Mutating a minibinder against Pseudomonas DndE

A cysteine on one helix of DndE, a DNA sulfur modification protein from Pseudomonas, lay beneath a cluster of nonpolar side chains from a 78-residue minibinder. All structures and changes in binding described here came from computation, not from experiment.

Target sequence: MIDRVRLTAAAKNQLITIKKRTGIVHYNSICRHAMCISLSASSDLVVERLSFSEGLEIDWSVLTGGNEELYINIIKASLGKEDVSEELLKDMATAHIHRGLSYIFSRPDNELFSSALLG

Starting binder: MTEDEKEEFRKRLEKIFRLIEKLVDKVEKRKDNVEASEDGDDFDPESFGTPDGSPRDYRDDLITLYPLLYIYRRLRRR

In silico complex, binder last:
């Protein structure tokens, strides 16, 4: 079970910028949408070693909005494997959130939350 | 993928669909629970919404429903 997810300092700064650009009230909403956008992408996710110096840590319950089981099952299904370690699940969730934030951060203002043009 | 792996995947998809249904039900029960945000301009990483993780505004979960359904449809096609 995932209890916490860590964000890099860069991801924290992306979050701040995205909130400013979108007017979205809560940071967990941005993170949750980011994770969904990354999960929607057709590109294979590459898990990279991240440095969490000066980042932040978020409870999984807060990040998922109390829907922990839903997101865990989606991540497992996207991997296509039954025997997924807790460590791998946490690494995948972390990677999806970071990729999703990067995707949103890179979008023009009129497309920030559009999932239809994932690629 | 073996037939056993395909069956476990189908079971997981069924569970995902039921969990999405629970999310929809949760959103509908909270549609009258719209709270004004007191958020400041400063980042507060320890306070990402309500203490139990529930959105203060049902629209926060509503924006995830479309991508969740898209993900589900994509997984089901596999």
């Amino acid at each position: 079970m995932i209890d916490r997810v860590r964000l890099t300092a860069a991801a924290k700064n992306q979050l701040i910028t995205i909130k400013k650009r979108t007017g979205i009230v809560h940071y967990n909403s941005i993170c949750r949408h980011a994770m969904c956008i990354s999960l929607s992408a057709s590109s294979d996710l590459v898990v990279e070693r991240l440095s969490f110096s000066e980042g932040l840590e978020i409870d999984w319950s807060v990040l998922t909005g109390g829907n922990e089981e839903l997101y865990i099952n989606i991540i497992k299904a996207s991997l296509g494997k039954e025997d997924v370690s807790e460590e791998l699940l946490k690494d995948m969730a972390t990677a999806h959130i970071h990729r999703g934030l990067s995707y949103i951060f890179s979008r023009p203002d009129n497309e920030l939350f559009s999932s239809a043009l994932l690629g | 993928m073996t037939e056993d792996e395909k069956e476990e995947f189908r079971k997981r998809l069924e569970k995902i669909f039921r969990l999405i249904e629970k999310l929809v039900d949760k959103v509908e029960k909270r549609k009258d629970n719209v709270e004004a945000s007191e958020d400041g301009d400063d980042f507060d990483p320890e306070s990402f919404g309500t203490p139990d993780g529930s959105p203060r505004d049902y629209r926060d979960d509503l924006i995830t429903l479309y991508p969740l359904l898209y993900i589900y449809r994509r997984l089901r096609r596999r």

The binder's second helix covered that cysteine, Cys36, its first helix ran along target residues Glu69 to Ala77, and a long loop joined the two. Each trial mutated the best binder so far, called the parent, and was judged against it.

In trial 1, Arg12 to Glu with Asp42 to Glu was predicted to be strongly deleterious. Arg12 had hydrogen-bonded to target Asn73 and lain against Lys76 and Ala77, whereas the shorter glutamate reached only Ala77. Position 42 hardly met the target, so losing the arginine was the likelier cause.

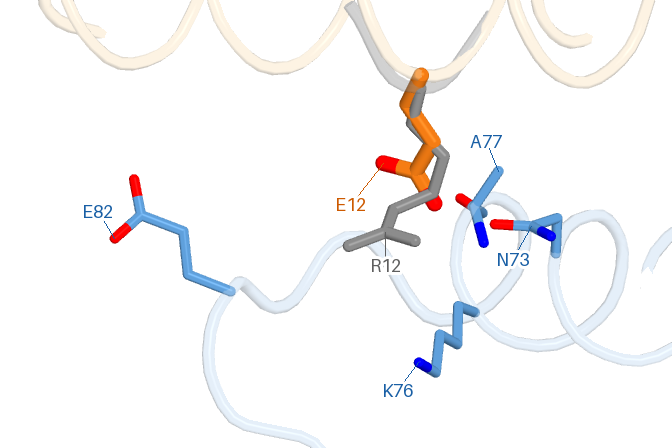
Arg12 to Glu, with the old side chain gray, the new one orange, and target Asn73, Lys76, Ala77 and Glu82 blue. The close-ups each come from a single predicted structure, whose polar contacts are dashed; only those that persist from model to model count as bonds in the text.

Trial 2 combined Glu8 to Asp, Phe9 to Asn and Leu19 to Val, giving a much poorer predicted binder. The smaller valine kept target Leu70 but lost Glu69, and Asn9 only grazed target Ala77. The binder shifted, and its Lys15 lost a salt bridge to Glu69.

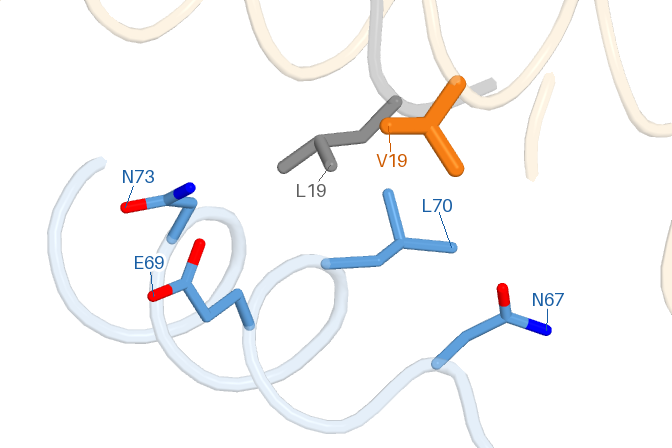
Leu19 to Val near target Glu69 and Leu70.

Phe48 to Lys and Asp60 to Ser, in trial 3, were predicted to be neutral. Position 60 exchanged a hydrogen bond to target His26 for bonds to Ser29 and Arg32, apparently an even trade, while position 48 stayed marginal. The starting design remained the parent.

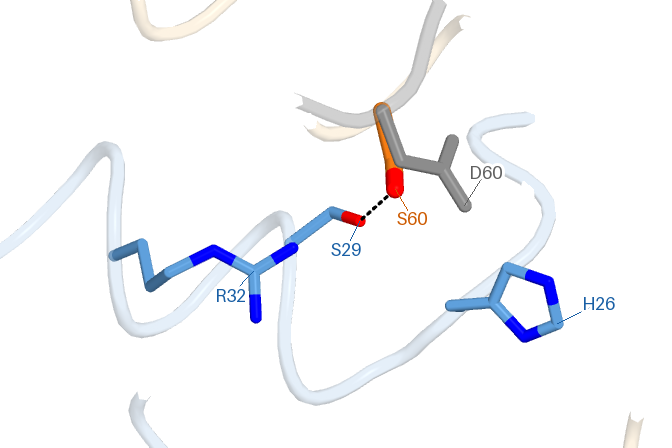
Asp60 to Ser near target His26, Ser29 and Arg32.

Trial 4, Lys26 to Glu with Asp60 to Ile, was computed to be favorable. Isoleucine gave up the bond to target His26 and settled against Ile24, His33 and Phe113, largely nonpolar neighbors that plausibly suited it better than a carboxylate. Glu26 retained a hydrogen bond to target Asn67. As the binder shifted, its Asp57 bonded to the backbone of target Val25 and His26. Both mutations were carried forward, their separate contributions unknown.

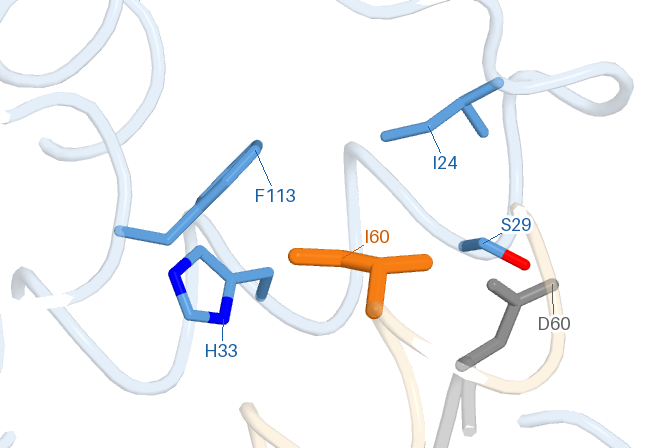
Asp60 to Ile near target Ile24, His33 and Phe113, with the old binder overlaid on the new pose.

Trial 5 introduced Leu23 to Pro, Phe48 to Ile and Asp57 to Thr, and predicted binding was far poorer. No reliable complex emerged. Proline may have disrupted the first helix, but the mutations also replaced a ring that now rested on target Tyr27, Leu56 and Val62, and the aspartate that held the target's backbone.

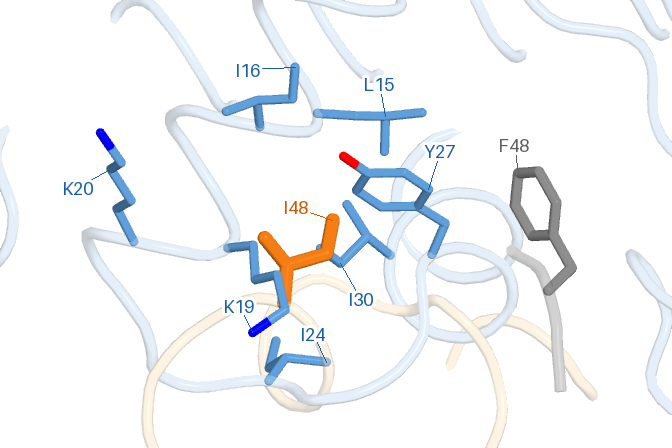
Phe48 to Ile, overlaid on the parent's pose, near target Leu15, Ile16 and Tyr27.

In trial 6, Ile20 to Tyr with Asp52 to Leu was computed to be highly unfavorable. Position 20 still only brushed target Leu70, and position 52 had no lasting partner, so local contacts did not explain the result. The binder moved, drawing its Phe48 away from target Tyr27 and Leu56.

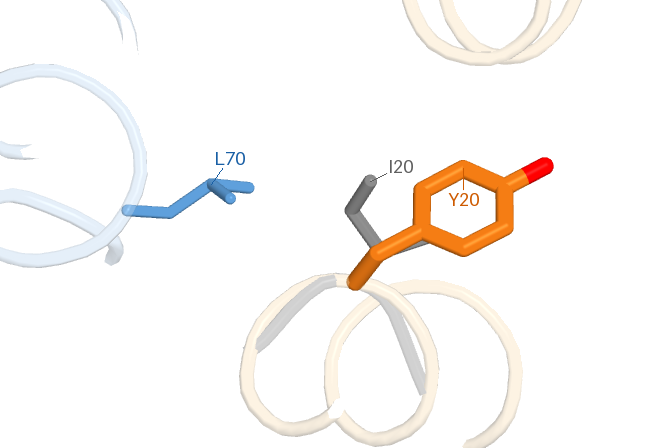
Ile20 to Tyr near target Leu70.

Leu19 to Ile and Asp52 to Glu made a poorer predicted binder in trial 7. Like valine before it, isoleucine kept target Leu70 and lost Glu69, while position 52 stayed out of contact. Leucine branches farther from the backbone, which may have let it span both target residues.

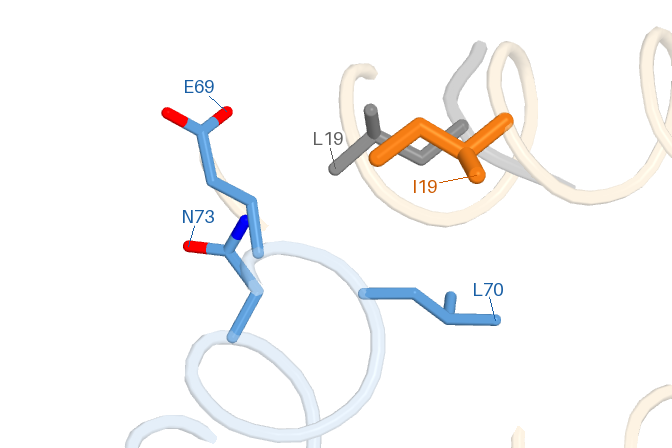
Leu19 to Ile near target Glu69, Leu70 and Asn73.

Trial 8, Phe9 to Glu with Phe48 to Met, was predicted to be neutral and was not kept. Glu9 let go of target Ala77, suggesting that this contact was dispensable. Methionine covered less of the target than phenylalanine but retained Tyr27 and Ile58, and its backbone hydrogen-bonded to Asn28.

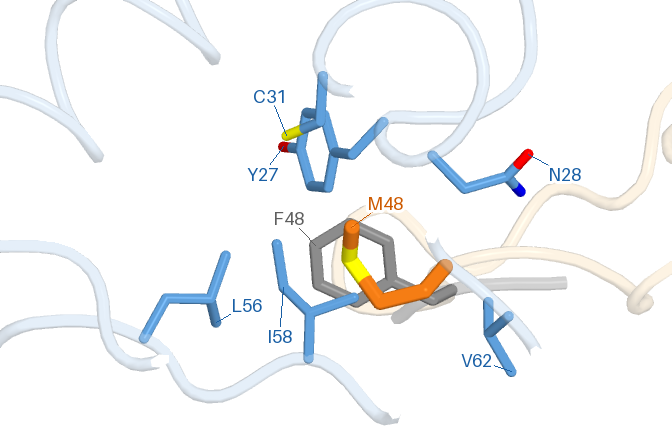
Phe48 to Met near target Tyr27, Asn28 and Ile58.

For trial 9, Glu8 to Asp, Ile16 to Leu and Leu75 to Phe were together predicted to be severely deleterious. The binder could not be placed with confidence. In the parent, these positions had touched target Glu82, Asn73, Ile74 and Ala77, a surface that may be sensitive to shape even when chemistry is conserved.

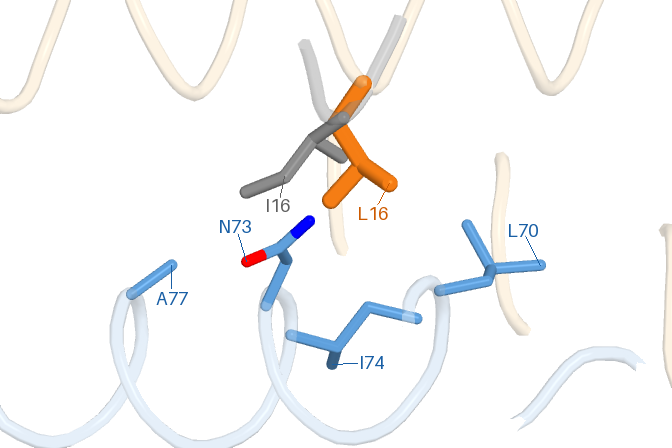
Ile16 to Leu near target Asn73 and Ile74.

Trial 10 paired Pro45 to Lys with Asp52 to Asn and left predicted binding about unchanged, so the parent stayed. Lysine lost the proline's contacts with target Ile16 and Tyr27, and Asn52 merely skimmed target Gly65. Binder Phe43 picked up target Lys12, Ile16 and Leu56, perhaps compensating.

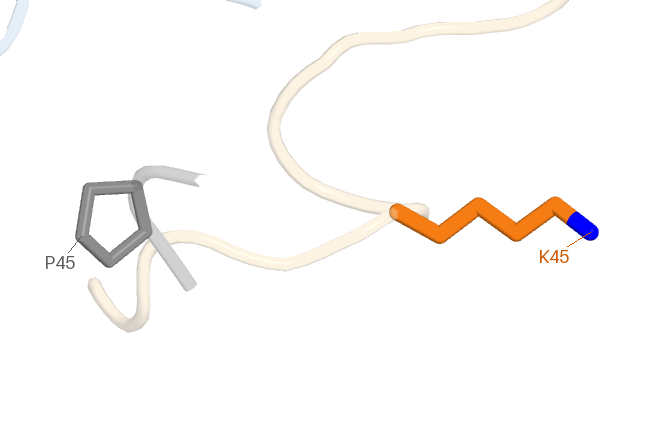
Pro45 to Lys, with the old binder overlaid on the new pose and no target residue near enough to draw.

Arg56 to Lys with Leu75 to Phe, in trial 11, was computed to be strongly unfavorable. Lysine lost the arginine's hydrogen bond to the backbone of target Thr22 and found no stable replacement. Phe75 touched target Ala77 and now Ser78 too, a reminder that an added contact need not mean a better design.

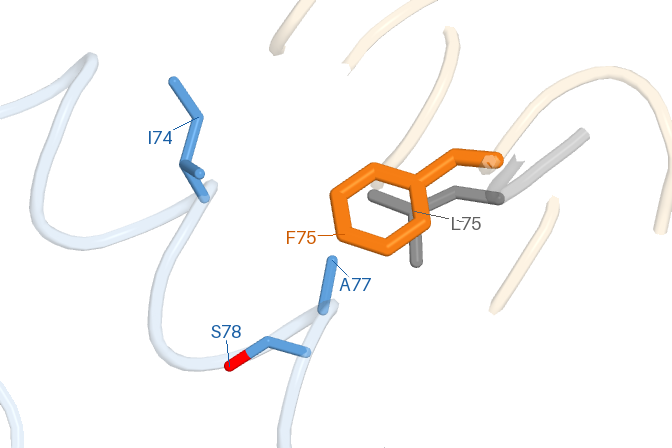
Leu75 to Phe near target Ile74, Ala77 and Ser78.

In trial 12, Arg12 to Lys and Leu75 to Ile gave a far poorer predicted binder. Its placement was too uncertain to read contacts from. The parent's Arg12 had both hydrogen-bonded to target Asn73 and formed a salt bridge with Glu82. Lysine keeps the charge but lacks the broad guanidinium group, which may have mattered, as may the altered branching at position 75.

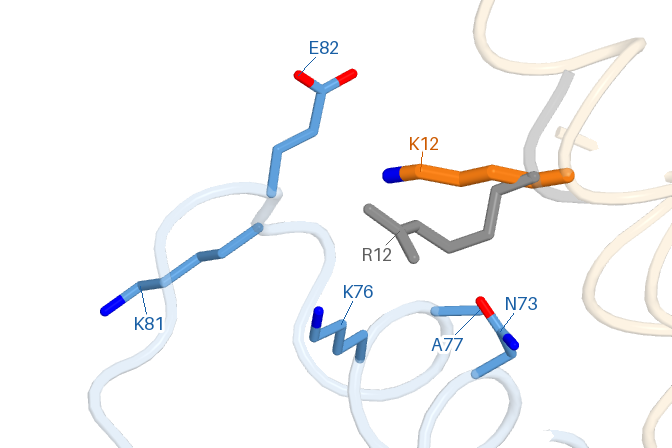
Arg12 to Lys near target Asn73, Lys76 and Glu82.

Trial 13, Arg12 to Thr with Arg56 to Val, was predicted to be deleterious. Threonine kept only a contact with target Asn73, without the hydrogen bond, and valine lost target Thr22 and Gly23. Both were probably too short to substitute for arginine.

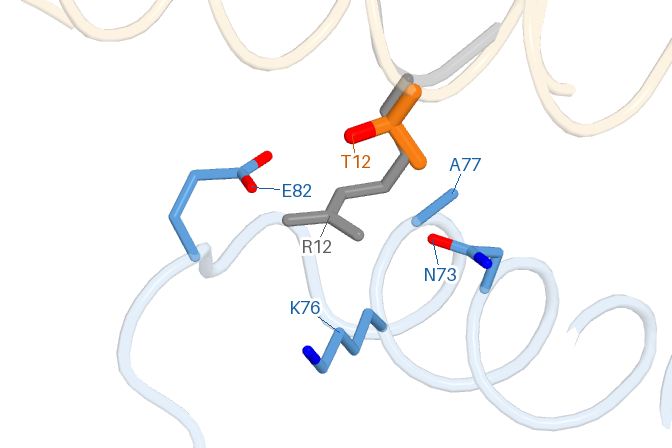
Arg12 to Thr near target Asn73, Ala77 and Glu82.

Phe9 to Thr and Ser54 to Asn were computed to be unfavorable in trial 14. Thr9 lost target Ala77, while position 54 moved from target Val25 to His26 and hydrogen-bonded to Asn28 and Ser29. Since losing Ala77 had been tolerated in trial 8, the cost may have come from the rearranged loop or threonine's weak helix preference.

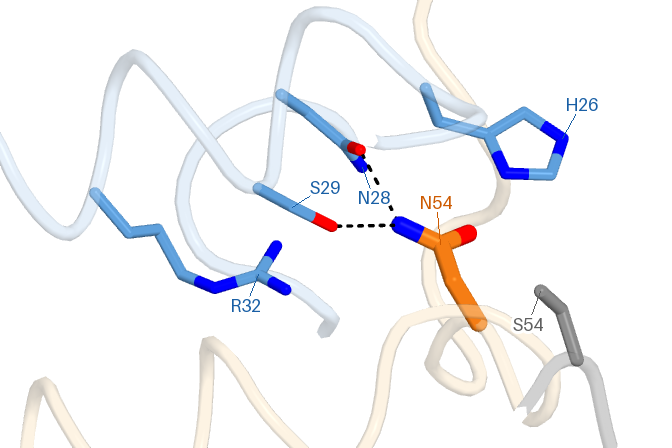
Ser54 to Asn near target His26, Asn28 and Ser29, with the old binder overlaid on the new pose.

Trial 15 combined Arg56 to Lys, Arg59 to Leu and Pro67 to Leu, giving a better predicted binder. Arg59 had lacked a steady partner, whereas Leu59 lay against target Phe113. Leu67 kept the proline's contacts with target Cys36 and Ile37 and added Leu117. Wider nonpolar coverage probably helped, as might removing a proline from a helix. Unlike in trial 11, Lys56 held the backbone of target Thr22, and it also reached Ile24 and Phe113. None was tested alone, and all three passed into the new parent.

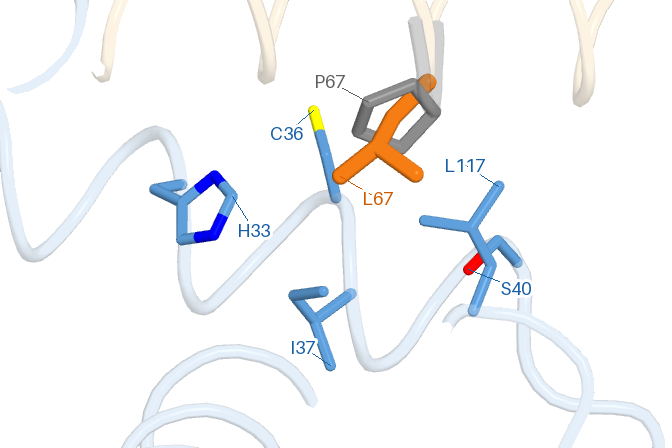
Pro67 to Leu near target Cys36, Ile37 and Leu117.

In trial 16, Ile20 to Ser with Leu68 to Phe was predicted to be strongly deleterious. Phe68 kept target Cys36 and added Leu70 and Ile74, but binder Ile63 and Tyr66 lost target Ser115. The larger ring may have tilted the helix, or Ser20, still scarcely in contact with the target, may have weakened the binder's own packing.

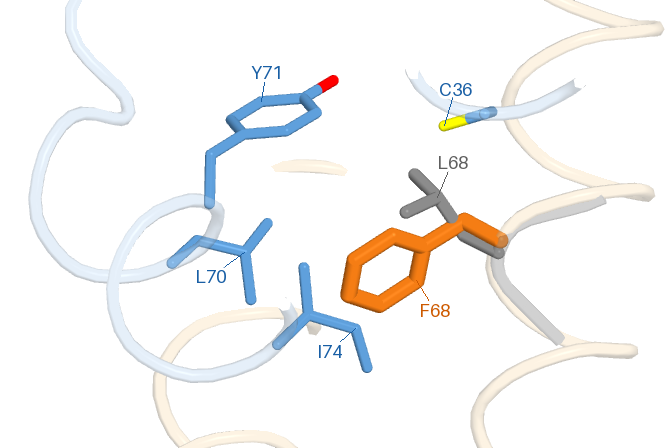
Leu68 to Phe near target Cys36, Leu70 and Ile74.

Trial 17 made Gly53 to Ala, Asp61 to Asn and Leu75 to Phe, and the set was computed to be unfavorable. Ala53 leaned on target His26, and Phe75 added target Ile74 and Ser78. However, the salt bridge from Asp61 to target Arg32 became a hydrogen bond from an uncharged amide, a plausible cost alongside the bulkier ring.

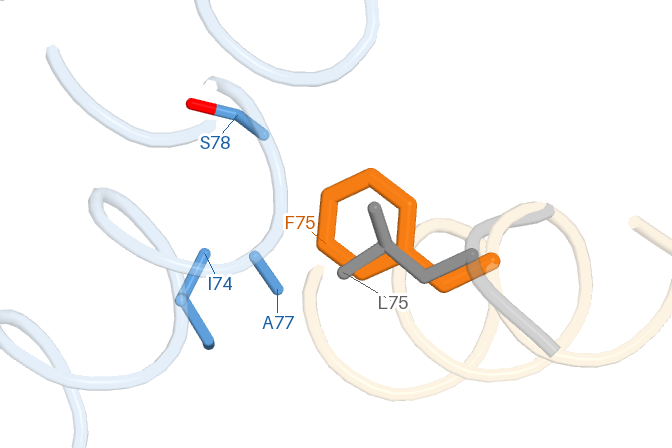
Leu75 to Phe beside target Ile74, Ala77 and Ser78.

The best design was that of trial 15, carrying Lys26 to Glu, Arg56 to Lys, Arg59 to Leu, Asp60 to Ile and Pro67 to Leu. It was a far better predicted binder than the start, with a confidently modelled interface.

Final binder: MTEDEKEEFRKRLEKIFRLIEKLVDEVEKRKDNVEASEDGDDFDPESFGTPDGSPKDYLIDLITLYLLLYIYRRLRRR

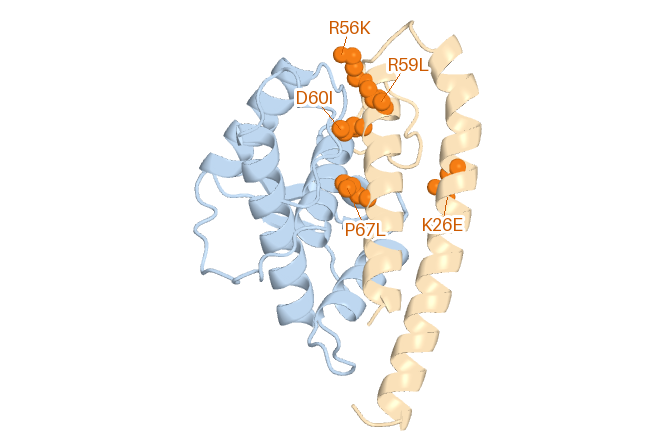
The final complex, with the target pale blue, the binder pale orange and the mutated side chains as orange spheres.

Overall, the predictions favored aliphatic side chains at binder positions 59, 60 and 67, facing target Ile24, Cys36, Ile37, Phe113 and Leu117. Around this patch, the favored design used Lys56 and Asp57 to bond to the target's backbone and Asp61 to pair with target Arg32. On the first helix, the predictions favored a long arginine at 12 for target Asn73 and Glu82, and leucine at 19 for target Glu69 and Leu70. Binder positions 9, 45 and 48 tolerated some changes without predicted gain. Because mutations always came in groups, the warnings are inferences, but the predictions disfavored replacing binder Arg12 or Ile20, branching near the backbone at 19, removing the charge at 61, and putting aromatic rings in place of the leucines at 68 and 75.